Our target is PTS sugar transporter subunit IIA, from Planctomycetota.

Here is its sequence: MILTQILHPNCVKVPVENSEKEAVITELIDLLDSNGLFSDRDVALDAVLTRERTRSTGIGAGIAIPHGKCNAVKELIMAIGIAREPIEFDSVDGKPVKILIFLVSPANQTGPHIQALAAISKLMLNEEFKQKLEQAVSADEVYKLLNEIDN

And here is our starting nanobody, numbered sequentially along the chain: QVQLQESGGGLVQPGGSLRLSCAASGFTSNALQMSWVRQAPGEGREWVSAISDDGESIYYADSVKGRFTIARDNVKNTLYLLMDSLKSDDTAVYYCARLEIDPRTGDFRVIWGQGTQVTVSS

Modelled complex:
């Protein structure tokens, strides 16, 4: 899976402005919507919030992967947010989150959704890359870091 | 349903070594990674080490790097944590954890074992 094929350069936010879990989810949904990626912003937001409320997507080590499936998108899309103030996320390790990687996919495209989650989880085990991502000061730096890994 | 069972914990002196094992039973497809997570009394859970399903990516927390080694045996469906140069700060319950994806829905979840106690004391 090549992550820069599903991440638009304008869908990276460094830093995110909100420090509360559901507010930052809303912020990144609004980033995606402002780039014209949703046919219905409220449907996409509801899908991600409903999923998050079922069981936290904070997978540990400062990372969350908020995600949802809905028909407000035509294809799998991604956004990335970097937090300066760590965000309480009820993560599996009890630690706050600094990296948010958002995935929204059509309800009928489970294959690409699974491939993206697998690529992200594998990439987040790379400690050097994770540290560079946490320390990024701009959206362009984040996108460049991802693009270097995709080559 | 996958079930995880840890073993190999015990009492050990500072500087000692232990090998933890985590046996997985049930169908084990769709794993993304396996992890060792520890919890000391009165503290949150600490992600100690993780290994991707294909074995190509490995993570260690700074507190254990150079002392602990994660390994897996796919024939036996067993995850290991080799712990050397143990310190009193390593005293905790150690859990095996499995991050997997439901192939039907694309949701992920963490499956936890029951834990094994490691106590480092003279």
């Amino acid at each position: 899976m090549i992550l820069t094929q599903i991440l638009h350069p304008n869908c990276v936010k460094v830093p995110v402005e909100n420090s509360e879990k559901e507010a930052v989810i809303t912020e990144l949904i609004d980033l995606l919507d402002s780039n014209g990626l949703f046919s219905d912003r409220d449907v996409a937001l509801d899908a991600v919030l409903t999923r998050e409320r079922t069981r936290s997507t904070g997978i540990g080590a400062g990372i969350a992967i908020p995600h949802g499936k809905c028909n407000a998108v035509k294809e799998l899309i991604m956004a990335i947010g970097i937090a300066r103030e760590p965000i309480e996320f009820d993560s599996v390790d009890g630690k706050p989150v600094k990296i948010l990687i958002f995935l929204v996919s059509p309800a009928n495209q489970t294959g690409p959704h699974i491939q993206a989650l697998a690529a992200i989880s594998k990439l987040m085990l790379n400690e050097e890359f994770k540290q560079k991502l946490e320390q990024a000061v701009s959206a362009d730096e984040v996108y460049k870091l991802l693009n270097e890994i995709d080559n | 349903q996958v079930q995880l069972q840890e073993s190999g914990g015990g009492l050990v002196q500072p500087g000692g070594s232990l090998r933890l094992s985590c046996a997985a039973s049930g169908f084990t497809s769709n794993a993304l990674q396996m992890s060792w997570v520890r919890q000391a009394p009165g503290e949150g859970r600490e992600w100690v080490s993780a290994i991707s399903d294909d074995g190509e990516s490995i993570y260690y927390a700074d507190s254990v790097k150079g002392r602990f080694t994660i390994a897996r045996d796919n024939v036996k469906n067993t995850l290991y944590l080799l712990m050397d140069s143990l310190k009193s700060d390593d005293t905790a319950v150690y859990y095996c954890a499995r991050l997997e994806i439901d192939p039907r829905t694309g949701d992920f979840r963490v499956i936890w074992g029951q834990g094994t106690q490691v106590t480092v004391s003279s």

Every structure and binding outcome we discuss is a computational prediction, and none comes from an assay.

## Design 1: Asp54Tyr

Set against the starting sequence, our first parent, Asp54Tyr is predicted to underperform. Asp54, in the binder's CDR2 loop, forms a salt bridge with target Lys122. Tyrosine gives up the negative charge, which may explain the loss, though this variant cannot be placed reliably on the target. We keep aspartate.

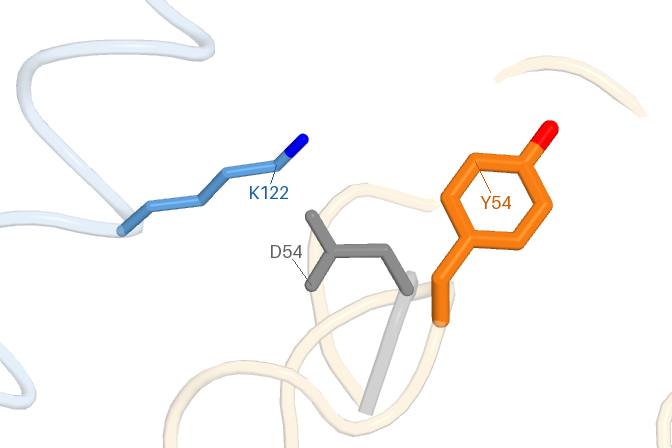
Asp54Tyr beside target Lys122, with the old side chain gray, the new one orange and the target blue. Only one of the repeated predictions is pictured each time, with dashes for its possible hydrogen bonds; only those that persist from model to model count as bonds in the text.

## Design 2: Phe108Leu

For binding to the target, Phe108Leu is predicted to be highly beneficial. In CDR3, phenylalanine rests against target Thr57, Ile59, Ile65, His67 and Leu117. Leucine retains Ile59, Ile65, His67 and a backbone hydrogen bond to target Arg51, while binder Arg45 gains a backbone hydrogen bond to target Lys95. Perhaps the smaller hydrophobic side chain lets the nanobody settle more comfortably. This becomes the parent sequence.

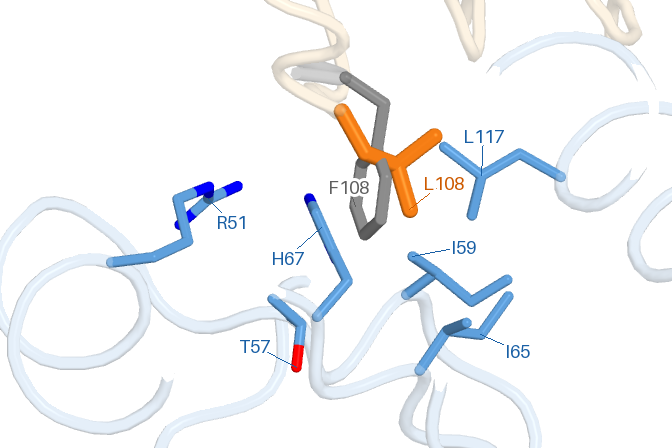
Phe108Leu among target Arg51, Thr57, Ile59, Ile65, His67 and Leu117.

## Design 3: Gln33Thr

For the Gln33Thr variant, we'd expect stronger binding than the parent's. This CDR1 glutamine touches target Leu125, and threonine touches both Leu125 and Ser121. A short, branched side chain seems to suit this face of the helix, and we carry the swap forward.

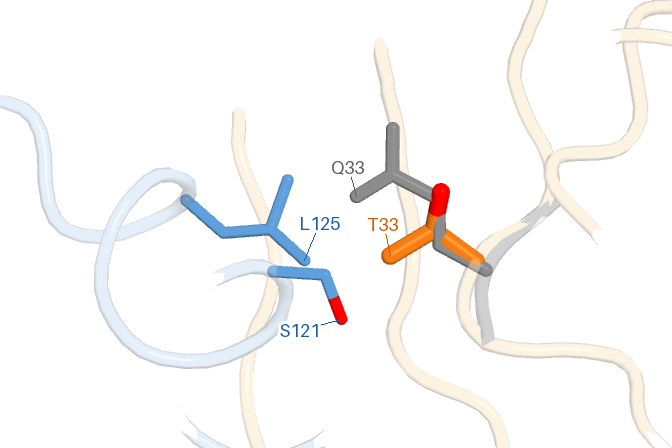
Gln33Thr with target Ser121 and Leu125.

## Design 4: Thr105Tyr

Thr105Tyr is predicted to fall short of the parent sequence. In CDR3, threonine just grazes target Lys69 and Thr110. Tyrosine finds no lasting contact, and its binder neighbor Gly106 loses a backbone hydrogen bond to target His113. The ring may disturb the loop while offering nothing in return. Threonine stays.

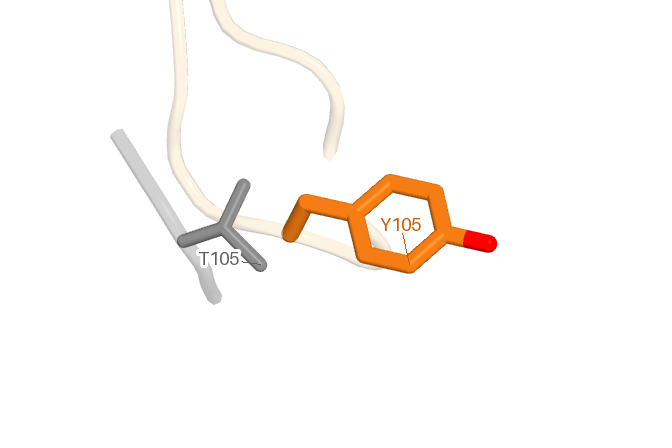
Thr105Tyr, with the old binder laid onto the new pose and no target residue near enough to draw.

## Design 5: Val110Ile

For predicted binding, Val110Ile is strongly detrimental. Either CDR3 side chain meets target Val92, but the surroundings change. Binder Trp47 trades target Ala61 for Val92, binder Thr33 loses target Ser121, and binder Arg45 loses its bond to target Lys95. One extra carbon may be enough to shift a snug interface, so we keep valine.

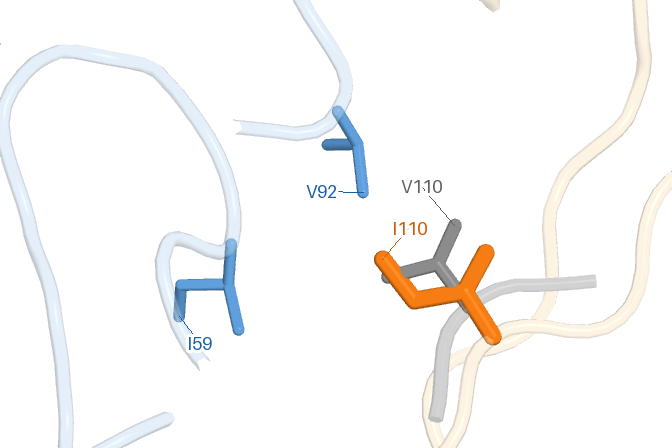
Val110Ile with target Ile59 and Val92.

## Design 6: Ser57Trp

With Ser57Trp, we'd expect much weaker binding than the parent's. Tryptophan retains this CDR2 serine's contacts with target Lys122 and Leu125 and adds Asn126, and binder Arg45 gains a hydrogen bond to the backbone of target Val92. But binder Leu32, Thr33 and Trp47 lose target Leu117, Ser121 and Ala61, respectively. The bulk probably levers other parts of the nanobody away. Serine stays.

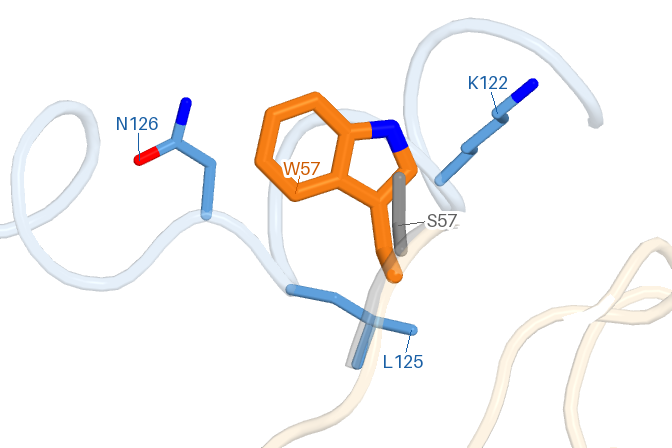
Ser57Trp beside target Lys122, Leu125 and Asn126.

## Design 7: Asp102Gly

Against the parent sequence, Asp102Gly is predicted to underperform badly. Both residues only skim target Ile114 from CDR3, so the local contacts don't explain it. Over in CDR2, Glu56 loses its salt bridge with target Lys122. Glycine's flexibility could unsettle the loop and the wider pose, but that is conjecture. We keep aspartate.

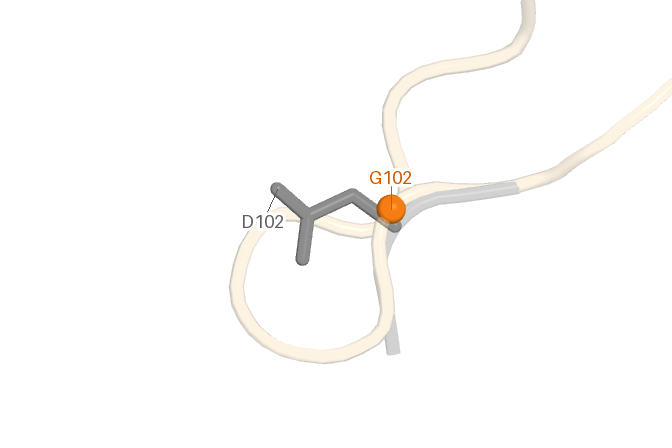
Asp102Gly, with no target residue close enough to draw.

## Design 8: Pro103Glu

For binding, Pro103Glu is predicted to be neutral. Proline and glutamate alike sit at the fringe of target Thr110 and Ile114. This CDR3 position appears to depend little on proline's rigidity and to gain little from a charge. The parent sequence is unchanged.

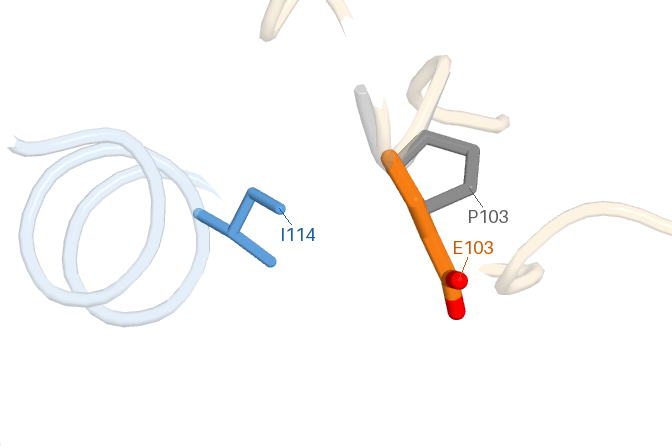
Pro103Glu near target Ile114.

## Design 9: Asp107Arg

For the Asp107Arg variant, we'd expect binding far weaker than the parent's. This CDR3 aspartate forms salt bridges with target Arg51 and Arg55, whereas arginine puts a positive charge right beside Arg51. Binder Leu108 trades a backbone hydrogen bond to target Arg55 for one to His67, and binder Arg45 and Trp47 lose target Lys95 and Ala61, respectively. Turning attraction into repulsion is the likely cause. Aspartate stays.

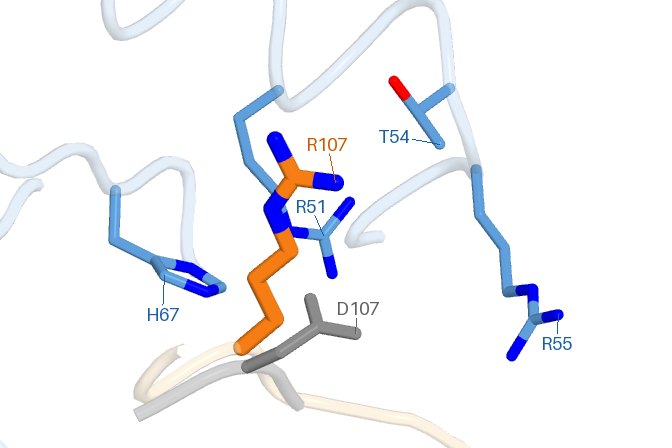
Asp107Arg among target Arg51, Thr54, Arg55 and His67.

## Design 10: Ser52Trp

Ser52Trp is predicted to trail the parent sequence by a wide margin. This CDR2 serine lightly brushes target Lys122 and Leu125. With tryptophan we have no trustworthy pose, and so no new contacts to read. There may simply be too little room for the rings. We keep serine.

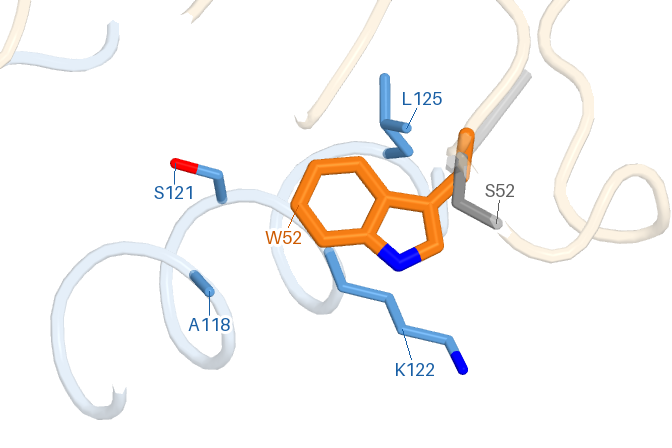
Ser52Trp with target Ala118, Ser121, Lys122 and Leu125.

## Design 11: Arg104Glu

For modelled binding, Arg104Glu is neutral. Before and after the swap, this CDR3 residue makes only glancing contact with target Lys69 and Thr110. Reversing the charge probably matters little because neither side chain forms a salt bridge with the target. Arginine stays.

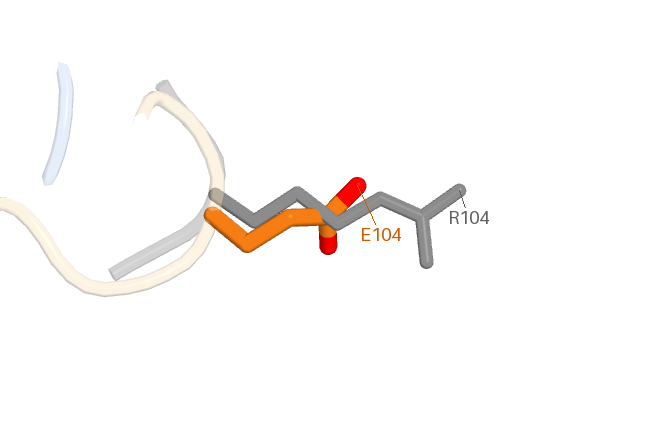
Arg104Glu, with no target residue within drawing distance.

## Design 12: Tyr59Leu

With Tyr59Leu, we'd expect binding to be much weaker than the parent's. Leucine preserves this CDR2 tyrosine's contacts with target Leu125 and Glu127. In CDR1, however, Leu32 loses target Leu117 and Ser121, and binder Thr33 also loses that serine. The broad aromatic ring may help position the nanobody along the helix. We keep tyrosine.

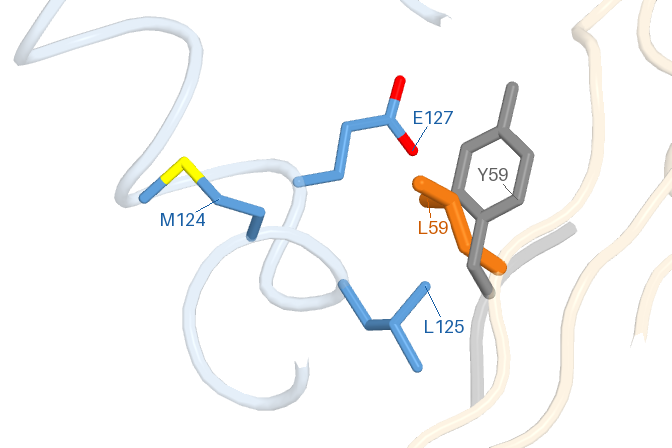
Tyr59Leu beside target Met124, Leu125 and Glu127.

## Design 13: Asn30Ile

Set against the parent sequence, Asn30Ile is predicted to outperform it. The CDR1 asparagine has no consistent partner on the target, while isoleucine reaches target Ile114. Pairing two hydrophobic side chains shields them from water, which plausibly accounts for the gain. Ile30 joins Thr33 and Leu108 in the parent sequence.

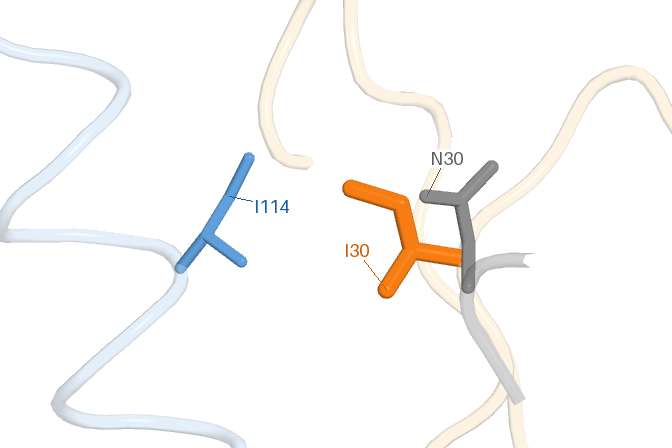
Asn30Ile with target Ile114.

## Design 14: Arg104Glu with Ile30

For binding in this new background, Arg104Glu is again predicted to be neutral. Either side chain still only grazes target Lys69 and Thr110, supporting the idea that charge here contributes little. We leave the swap behind.

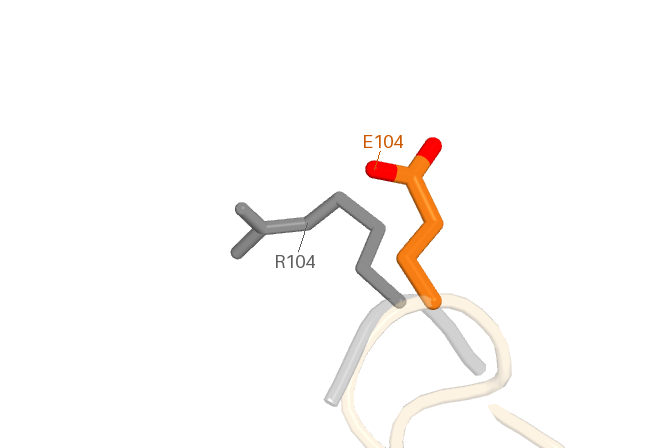
Arg104Glu, again with no target residue near enough to draw.

## Design 15: Ile101Ala

For the Ile101Ala variant, we'd expect stronger binding than the parent's. This CDR3 isoleucine touches target Ile114 and Leu117, and alanine retains only Ile114. Meanwhile, binder Arg104 gains a backbone hydrogen bond to target Thr110, and binder Val110 reaches target Ile59.

There are apparent costs too: binder Leu32 loses target Ser121, binder Gly106 loses its bond to target His113, and binder Arg109 approaches the like-charged target Arg55. Trimming the side chain may let the loop sit better overall, though these mixed contacts don't settle the question. Ala101 enters the parent sequence.

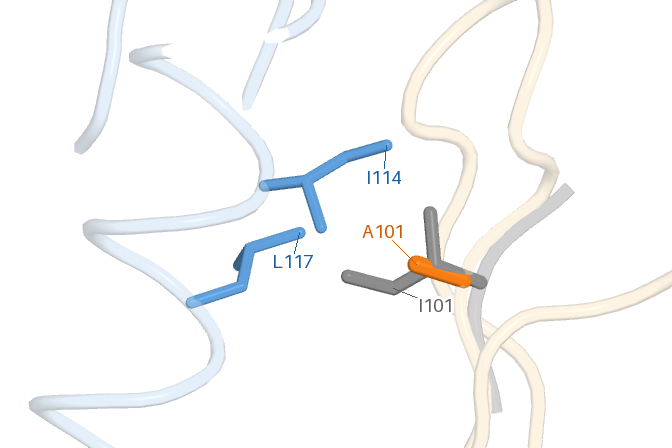
Ile101Ala with target Ile114 and Leu117.

## Design 16: Gly106Ala

Gly106Ala is predicted to roughly match the parent sequence. In CDR3, glycine skims target His67, Thr110, His113, Ile114 and Leu117, while alanine sits more firmly against His113 and Ile114. The added packing may be offset by reduced backbone freedom. Glycine stays.

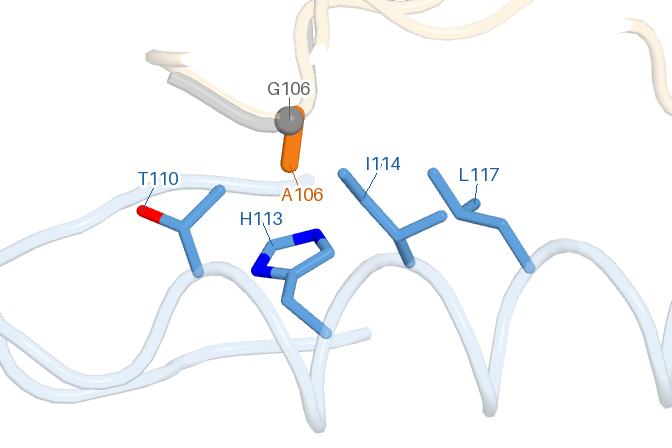
Gly106Ala among target Thr110, His113, Ile114 and Leu117.

## Design 17: Ser52Tyr

For binding to the target, Ser52Tyr is predicted to be highly detrimental. In this parent, the CDR2 serine rests against target Lys122. Tyrosine adds target Ala118, but binder Thr33 loses target Ser121 and Leu125, and binder Trp47 loses target Ala61. Together with the tryptophan result, this suggests a site too tight for an aromatic ring. We keep serine.

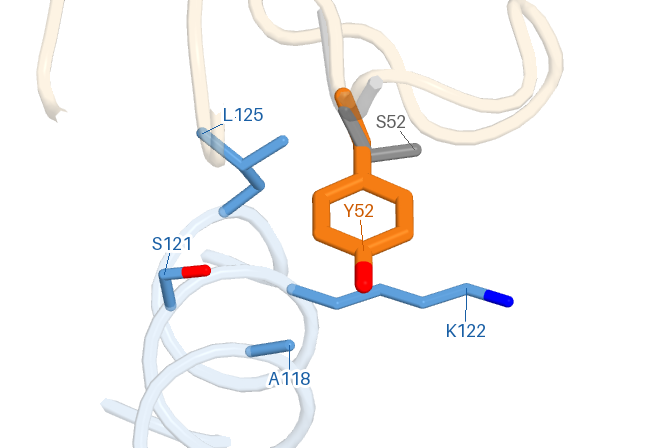
Ser52Tyr with target Ala118, Ser121, Lys122 and Leu125.

## Design 18: Tyr59Leu with Ile30 and Ala101

For Tyr59Leu in this background, we'd expect weaker binding than the parent's, though by less than before. Contacts with target Leu125 and Glu127 persist, and binder Arg109 moves away from target Arg55. Separating like charges should help, so the contacts don't explain the loss. Tyrosine stays.

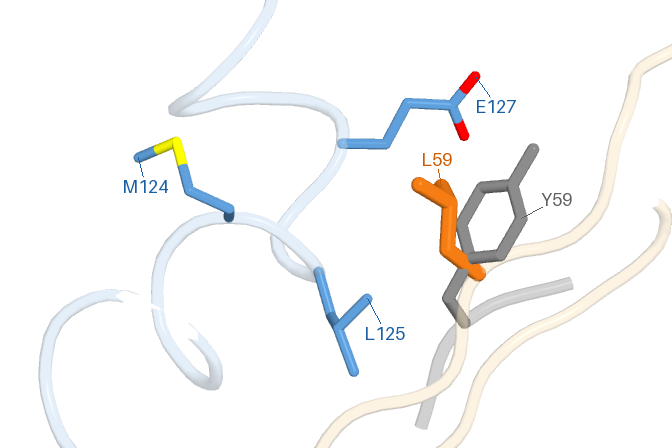
Tyr59Leu near target Met124, Leu125 and Glu127.

## What the predictions favor

The best design overall carries Asn30Ile, Gln33Thr, Ile101Ala and Phe108Leu. It is predicted to bind far better than the start, with a confidently modelled interface.

Here is its sequence: QVQLQESGGGLVQPGGSLRLSCAASGFTSIALTMSWVRQAPGEGREWVSAISDDGESIYYADSVKGRFTIARDNVKNTLYLLMDSLKSDDTAVYYCARLEADPRTGDLRVIWGQGTQVTVSS

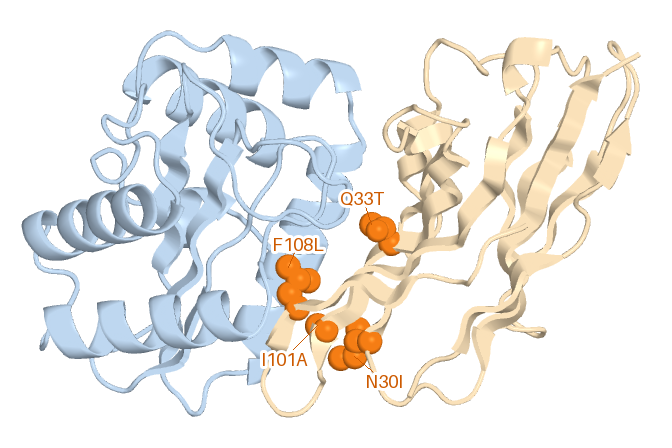
The whole final complex, with the target pale blue, the binder pale orange and side chains that differ from the start as orange spheres.

So what does this target want? First, the predictions favor acidic side chains facing its basic ones: binder Asp54 and Glu56 at target Lys122, and binder Asp107 at target Arg51 and Arg55.

Second, they favor hydrophobic side chains of modest size. Binder Leu108, the largest gain, lies against target Ile59, Ile65, His67 and Leu117. Binder Ile30 and Ala101 share target Ile114, and binder Val110 meets target Ile59 and Val92. Framework Arg45, Trp47 and Trp112 also engage the target's loops, though no swap tests them.

Third, around target Leu125, they favor compact Thr33 and Ser57 alongside aromatic Tyr59 on the binder.

They disfavor large rings at binder positions 52, 54, 57 and 105, leucine at 59, glycine at 102, arginine at 107 and even isoleucine at 110. Glutamate at 103 or 104 and alanine at 106 make little difference. Above all, the predictions favor keeping the salt bridges and choosing side chains that fit without displacing their neighbors.